Engineer: Which surface does this nanobody cover on its target, a YlxR domain-containing protein from unclassified Chloroflexota?

The target is MKHIPQRTCIACREVKPKRQLIRVVYSSATRIAEVDRSGRKPGRGAYLCSASSCWGKRLSKNRLEHVLRGRIGNENWADIVRSGAELTANVEERSLEVGDLE

The starting binder is EVQLQASGGGFVQPGGSLRLSCAASGATSNPLLMGWFRQAPGKEREFVSAILIGPNGRHYYADSVKGRFTISRDNSKNTVYLQMNSLRAEDTATYYCAWFVDSEDDNVDFYWGQGTQVTVSS

Backbone model:
Amino acid sequence: MKHIPQRTCIACREVKPKRQLIRVVYSSATRIAEVDRSGRKPGRGAYLCSASSCWGKRLSKNRLEHVLRGRIGNENWADIVRSGAELTANVEERSLEVGDLE
Amino acid sequence: EVQLQASGGGFVQPGGSLRLSCAASGATSNPLLMGWFRQAPGKEREFVSAILIGPNGRHYYADSVKGRFTISRDNSKNTVYLQMNSLRAEDTATYYCAWFVDSEDDNVDFYWGQGTQVTVSS
Repeated sequence: MKHIPQRTCIACREVKPKRQLIRVVYSSATRIAEVDRSGRKPGRGAYLCSASSCWGKRLSKNRLEHVLRGRIGNENWADIVRSGAELTANVEERSLEVGDLE
Repeated sequence: EVQLQASGGGFVQPGGSLRLSCAASGATSNPLLMGWFRQAPGKEREFVSAILIGPNGRHYYADSVKGRFTISRDNSKNTVYLQMNSLRAEDTATYYCAWFVDSEDDNVDFYWGQGTQVTVSS
């Protein structure tokens, strides 16, 4: 019988099938966190929706570090932010209406 | 509250140059990153370039634009620029500027400007 694994988005706390979430993986060996599109990279993972709010207002550096159990330097954080913007750029969630999502 | 105004698009022949600018108003704090994305019809929006703000600021470029595009900012203004040289037909797209601002909870606020059209055609 086929069973589809589910994970909780660390930002919005919704439970979804794993394949509908974006994995961010942390390697203690390299001390680098990165988006893992394959889902197969070794390391501790965190899962997020593809919604822009889950990569912006609902996600903090501190929360991601806590879930991944690793430090995320400023350049690594900037790379993750950039990746989130790339992944969510076509999913309109009130498309960065200034002030509306405060 | 940040508002972004992108400008500088237009029509240009292959091999030509354009300079885009993105001016911000209402900014009360420095962004983490300022950058440019582009979207051609029927394609996903893709990263073009970004600049990390800070004393050790770095410039990021997509592989497809390295060596042809240069991102810069005006230290005295809330303005980021994209100098686009050696333009090709595949650079035709709507170009969007973006600011990514650290908020009080270590969250990031994403601010997007209206796009400016770049058309590279013979």

Analyst: It covers a helical face from Glu75 to Ala89 and a neighbouring stretch around Lys57. Numbering is sequential along each chain, not an antibody scheme. All structures and binding outcomes here are computed, not measured.

Engineer: Is binding likely to be reinforced by mutating the binder's leucine 52 to isoleucine and asparagine 107 to serine? Leu52 rests on target Glu75, and Asn107 hydrogen-bonds to the target backbone at Lys57 and Ser60.

Analyst: No, it is likely left as is. The pose shifts and Ile52 meets target Ala78, Asp79 and Arg82, while Ser107 loses those bonds. Gains and losses may cancel.

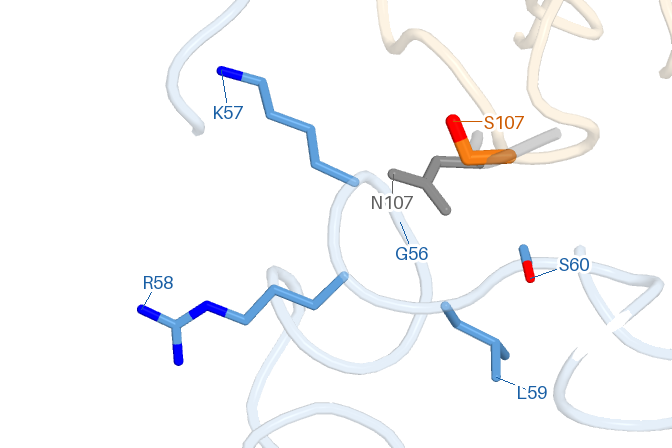
Asparagine 107 to serine beside target Lys57 and Ser60, with the old side chain gray, the new orange and target residues blue. The close-ups each come from a single predicted structure, whose polar contacts are dashed; the text goes by what most predictions agree on, which may be fewer bonds.

Engineer: Would aspartate 105 to histidine with aspartate 106 to threonine be better or worse? Both CDR3 residues graze the target near Ser60.

Analyst: Worse, in the prediction. No reliable pose emerges, and such faint original contacts don't explain why.

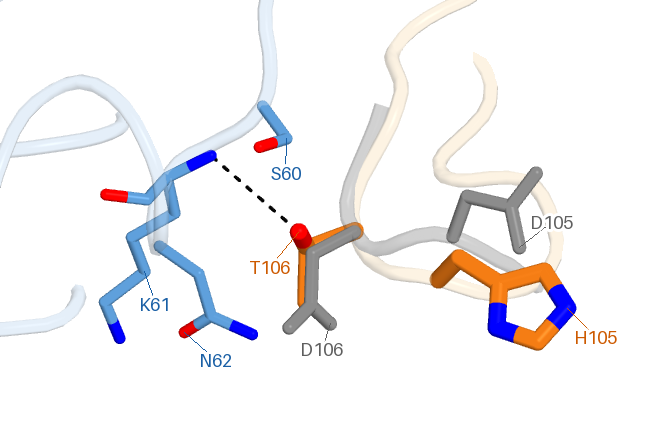
Aspartate 105 to histidine and aspartate 106 to threonine, near target Ser60 and Lys61.

Engineer: Is binding lost with aspartate 105 to asparagine, valine 108 to leucine and phenylalanine 110 to tyrosine? Asp105 is peripheral, Val108 sits against target Trp77 and Val81, and Phe110 against Trp55, Val81 and Ala85.

Analyst: Yes, predicted binding declines sharply, with no trustworthy pose. Larger side chains may crowd this hydrophobic patch, but no mutation is isolated.

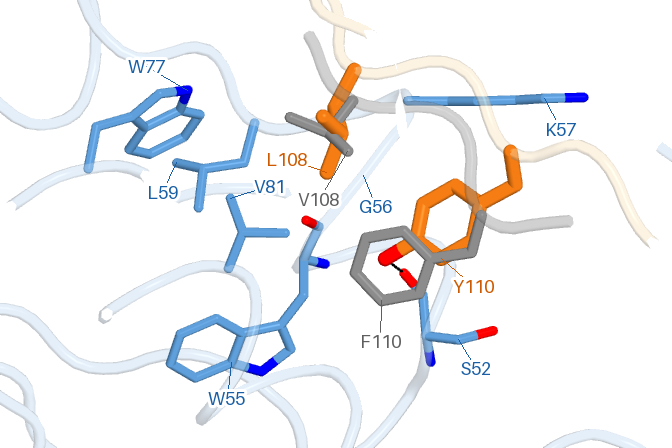
Valine 108 to leucine and phenylalanine 110 to tyrosine, near target Trp55, Trp77 and Val81.

Engineer: Do aspartate 102 to glutamate, asparagine 107 to arginine and phenylalanine 110 to tyrosine make a better or worse binder? Asp102 brushes target Trp77; the others hold the contacts already described.

Analyst: Neither; it stays comparable in the model. Arg107 bonds to the target backbone at Lys57 and Arg58, perhaps compensating as Tyr110 leaves the hydrophobic patch. So Tyr110 can be tolerated.

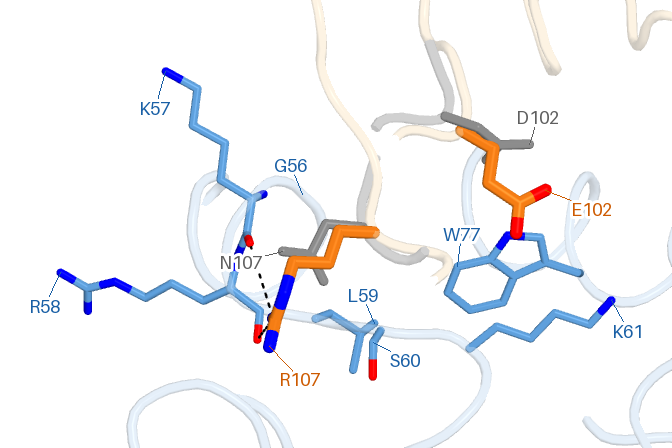
Aspartate 102 to glutamate and asparagine 107 to arginine, near target Lys57, Arg58 and Trp77.

Engineer: Does leucine 32 to valine with aspartate 105 to serine impair binding? Leu32, in CDR1, lies on target Ala78 and Val81, while Asp105 skims Ser60.

Analyst: Yes, modelled binding is badly impaired, and the pose is uncertain. The shorter valine may fail to reach the helix.

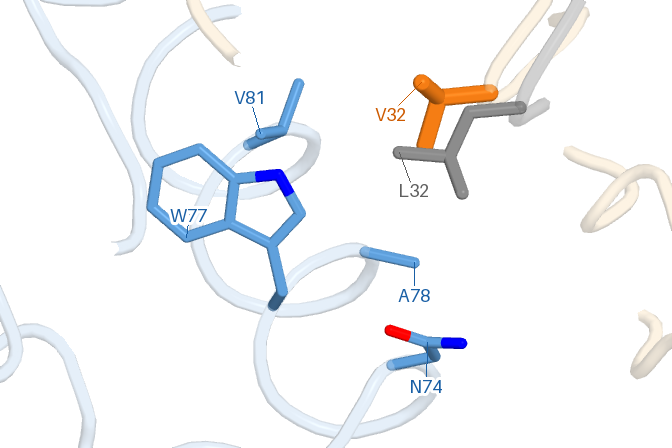
Leucine 32 to valine, beside target Ala78 and Val81.

Engineer: Are asparagine 56 to alanine, aspartate 106 to tryptophan and asparagine 107 to threonine favourable? Asn56 grazes target Glu75, Asp106 skirts Lys61, and Asn107 bonds to the loop backbone.

Analyst: No, they are predicted to be unfavourable. With no dependable pose, tryptophan's bulk is only a suspect.

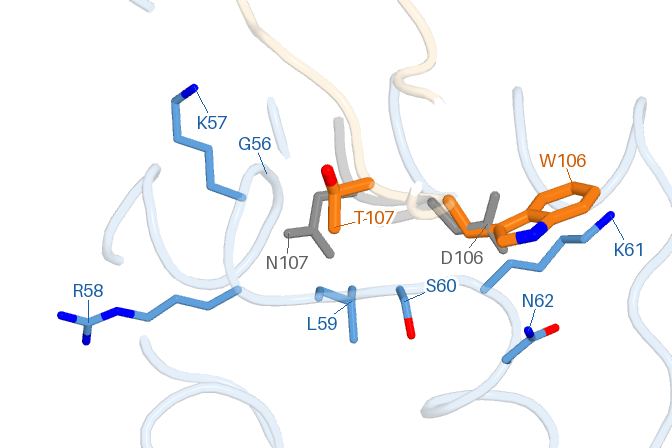
Aspartate 106 to tryptophan and asparagine 107 to threonine, along target Gly56 to Asn62.

Engineer: Is binding likely to be reinforced by aspartate 106 to glycine with asparagine 107 to threonine, replacing that same light touch and those backbone bonds?

Analyst: Yes, likely reinforced, and this variant becomes the incumbent. Gly106 forms a backbone-to-backbone hydrogen bond with target Lys61, and Thr107 nestles against Lys57, Leu59 and Ser60. The pair probably lets the two chains lie closer. Thr107 also appears in the previous variant, so its neighbours seem to matter.

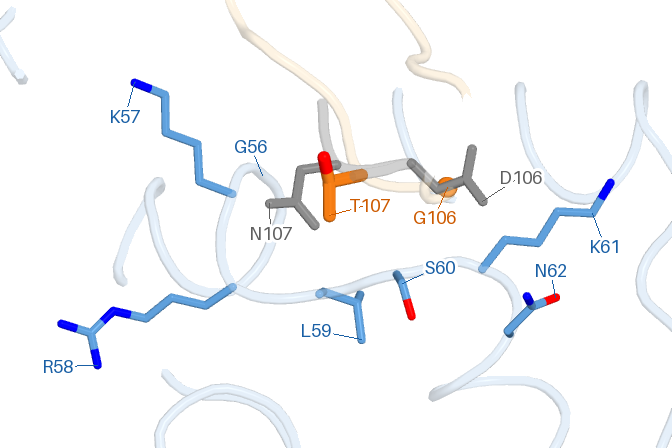
Aspartate 106 to glycine and asparagine 107 to threonine, near target Lys57, Leu59, Ser60 and Lys61.

Engineer: Would leucine 52 to glutamine, glycine 54 to serine and asparagine 56 to serine be better or worse? In CDR2, only Leu52 has a steady contact among these, with target Glu75.

Analyst: Better, by prediction, and all three carry forward. Gln52 bonds to the backbone of target Glu75 and touches Ala78, while both serines also hydrogen-bond to Glu75. Donors around an acidic residue plausibly outweigh the contacts that binder Arg45 and Phe110 give up.

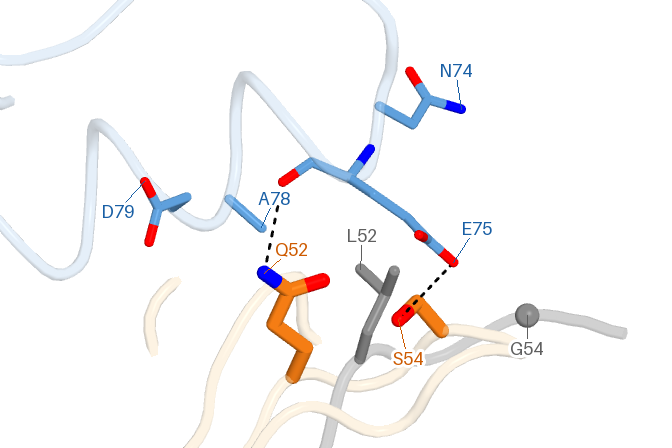
Leucine 52 to glutamine and glycine 54 to serine, beside target Glu75 and Ala78.

Engineer: Is binding lost with glutamine 52 to lysine and valine 108 to glutamine? Gln52 holds that backbone bond, and Val108 covers target Trp77 and Val81.

Analyst: Yes, computed binding falls steeply, with no credible pose. A polar amide probably suits that hydrophobic patch poorly, though the lysine could also be responsible.

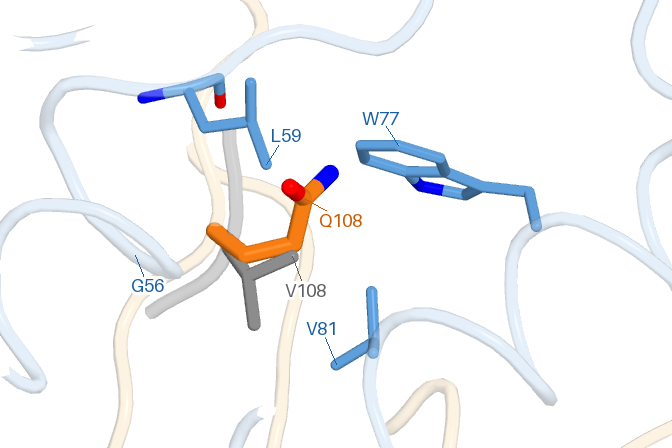
Valine 108 to glutamine, near target Trp77 and Val81.

Engineer: Do aspartate 102 to tyrosine, threonine 107 to leucine and aspartate 109 to tryptophan make a better or worse binder? In the incumbent, Asp102 bonds to target Trp77, Thr107 lines the loop, and Asp109 forms a salt bridge with Lys57.

Analyst: A much worse binder, the model predicts. Tyr102 still bonds to target Trp77, but the pose shifts, Leu107 hardly reaches the loop, and Trp109 lands on Arg94. Losing the salt bridge and the binder's backbone bond to Lys61 probably costs most.

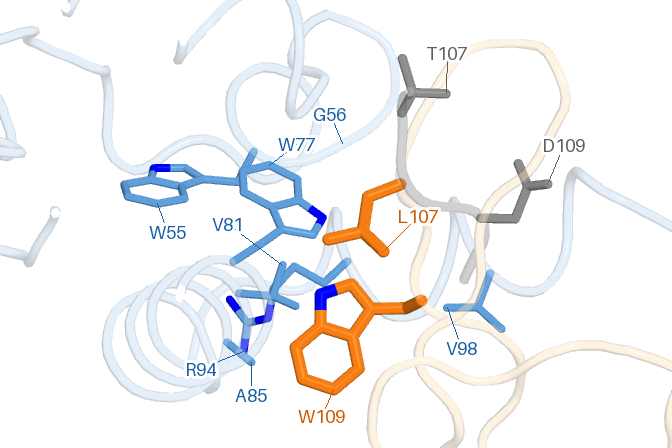
Threonine 107 to leucine and aspartate 109 to tryptophan, with target Gly56, Trp77 and Arg94.

Engineer: Does glutamine 52 to glutamate with threonine 107 to serine impair binding? Gln52 bonds to target Glu75, and Thr107 touches Lys57, Leu59 and Ser60.

Analyst: Yes, predicted binding is severely impaired, and no pose is convincing. Glutamate loses the amide donor and may be repelled by target Glu75 and Asp79; serine may also give up useful packing.

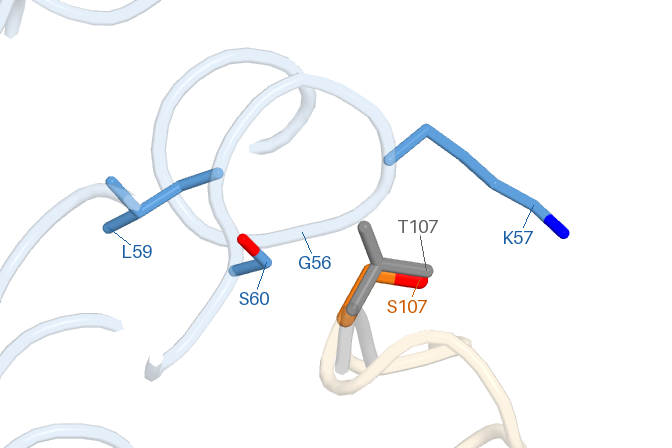
Threonine 107 to serine, beside target Lys57, Leu59 and Ser60.

Engineer: Are leucine 33 to phenylalanine, aspartate 102 to asparagine and aspartate 105 to glycine favourable? They currently meet target Arg82, Trp77 and, faintly, Ser60, respectively.

Analyst: No, they are expected to be unfavourable. Phe33 adds contact with target Ala78, but Asn102 drops the bond to Trp77, and binder Gln52 loses its bond to Glu75. Those losses may outweigh the extra packing.

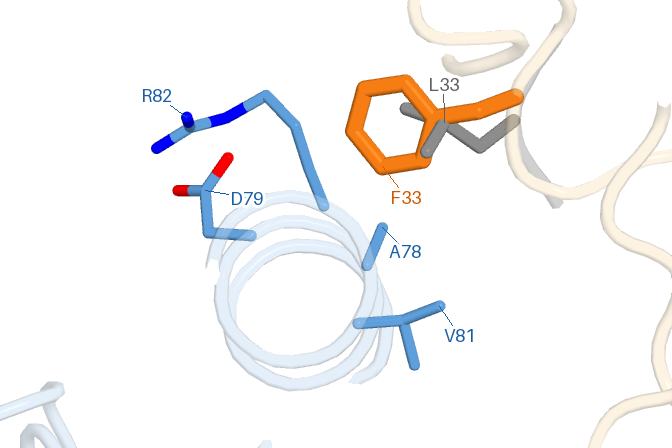
Leucine 33 to phenylalanine, near target Ala78 and Arg82.

Engineer: Is binding likely to be reinforced by glutamine 52 to threonine and phenylalanine 110 to methionine? Gln52 engages target Glu75 and Ala78, and Phe110 now rests on Gly56.

Analyst: No, it is likely unchanged, so the incumbent stays. Thr52 keeps only target Ala78, and Met110 moves to Ser52. A new salt bridge from binder Asp105 to target Lys57 may offset the lost hydrogen bond.

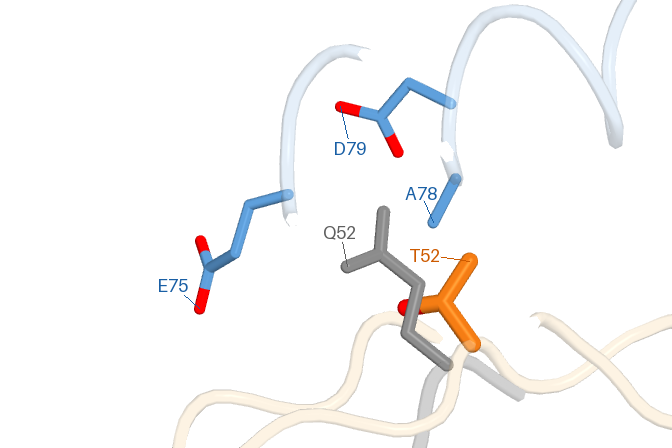
Glutamine 52 to threonine, near target Glu75, Ala78 and Asp79.

Engineer: Would leucine 32 to tyrosine with glycine 106 to asparagine be better or worse? Leu32 fits against target Trp77, Ala78 and Val81, and Gly106 bonds to Lys61.

Analyst: Far worse, by prediction, with no secure pose. Together with the valine variant, this suggests position 32 needs leucine's size, although neither mutation appears alone.

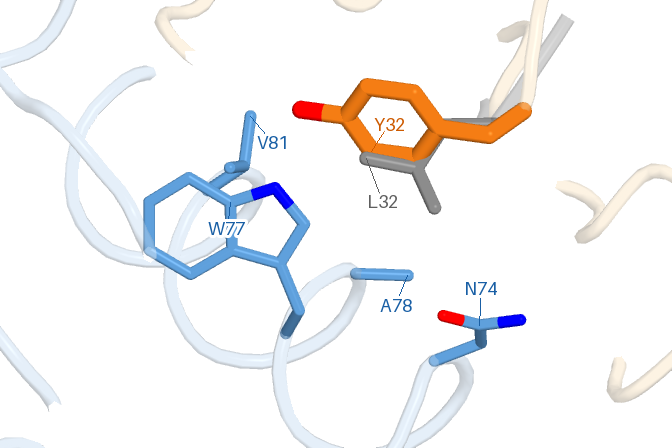
Leucine 32 to tyrosine, beside target Trp77, Ala78 and Val81.

Engineer: Is binding lost with glycine 106 to glutamate and aspartate 109 to histidine? These hold the backbone bond to target Lys61 and the salt bridge to Lys57.

Analyst: Yes, modelled binding declines. Glu106 keeps the backbone bond and adds bonds to target Asn62, but His109 has no stable contact. The missing salt bridge is the likelier cause.

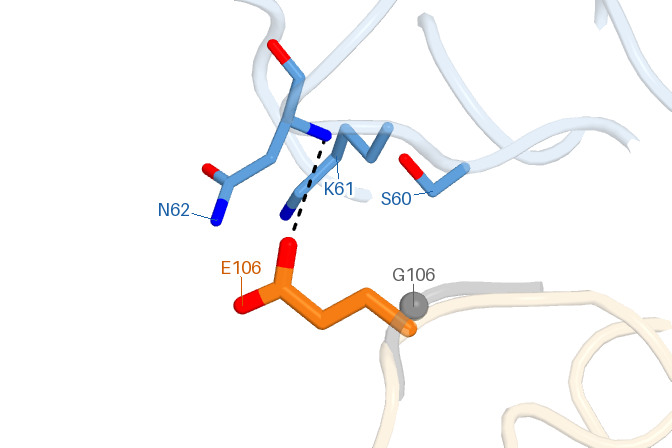
Glycine 106 to glutamate, near target Lys61 and Asn62.

Engineer: Do phenylalanine 100 to isoleucine and aspartate 105 to serine make a better or worse binder? Phe100 presses on target Val81 and Ala85, while Asp105 skims Ser60.

Analyst: A better binder in the prediction, and the new incumbent. Ile100 only grazes target Val81, and Ser105 has no lasting contact. However, binder Leu33 gains target Ala78 and Val81, and binder Gln52 bonds to Asp79. Removing the ring may let the helix settle closer. Ser105 is evidently tolerated, which casts more suspicion on the earlier Val32.

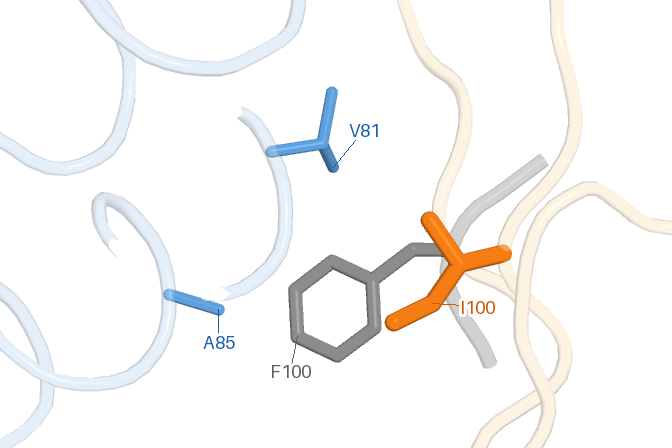
Phenylalanine 100 to isoleucine, beside target Val81 and Ala85.

Engineer: Do isoleucine 53 to alanine, arginine 58 to lysine and valine 101 to lysine impair binding? Only Arg58 has a steady contact, a salt bridge with target Asp79.

Analyst: No, they improve predicted binding and are kept. Lys58 preserves the salt bridge, and the other two still make no steady contact. The contacts don't explain the gain.

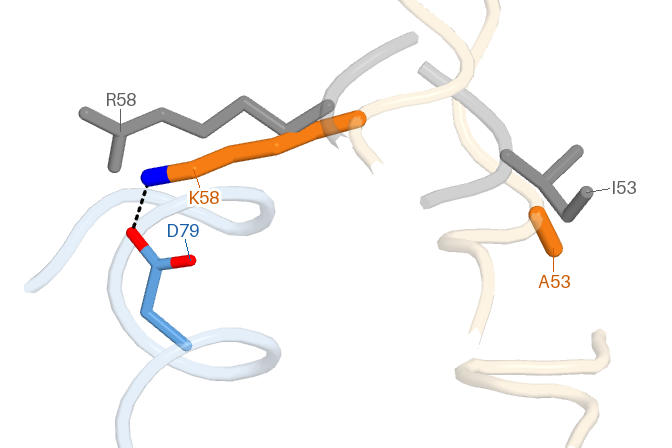
Isoleucine 53 to alanine and arginine 58 to lysine, with target Asp79.

Engineer: Which design comes out best?

Analyst: That last variant, which has a confidently modelled interface and is predicted to bind far better than the start.

Its sequence is EVQLQASGGGFVQPGGSLRLSCAASGATSNPLLMGWFRQAPGKEREFVSAIQASPSGKHYYADSVKGRFTISRDNSKNTVYLQMNSLRAEDTATYYCAWIKDSESGTVDFYWGQGTQVTVSS

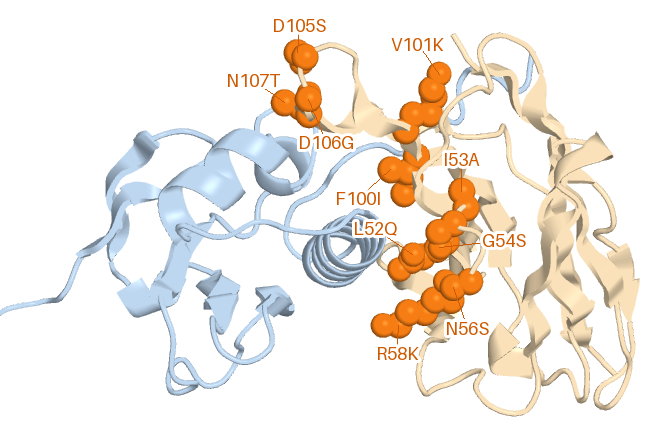
The whole final complex, with the target pale blue, the binder pale orange and side chains that differ from the start as orange spheres.

Engineer: What does this target want from a binder?

Analyst: The predictions favor aliphatic side chains against the target's Trp77, Ala78 and Val81, supplied by binder Leu32, Leu33 and Val108. Framework Phe37 and Phe47 cover the helix farther along. The target's acidic Glu75 and Asp79 suit hydrogen-bond donors and a positive charge, here binder Gln52, Ser54, Ser56, Tyr60 and Lys58.

In CDR3, they favor Gly106 with Thr107, lying close enough for backbone bonds to the target's Lys57 to Lys61 stretch. Binder Asp102 bonds to target Trp77, and Asp109 seems worth keeping for its charge. Isoleucine may suit position 100 better than a ring.

They argue against resizing Leu32, enlarging Val108 or making it polar, placing a charge at position 52, and replacing Asp109. Since the mutations come in groups, each of these preferences is an inference.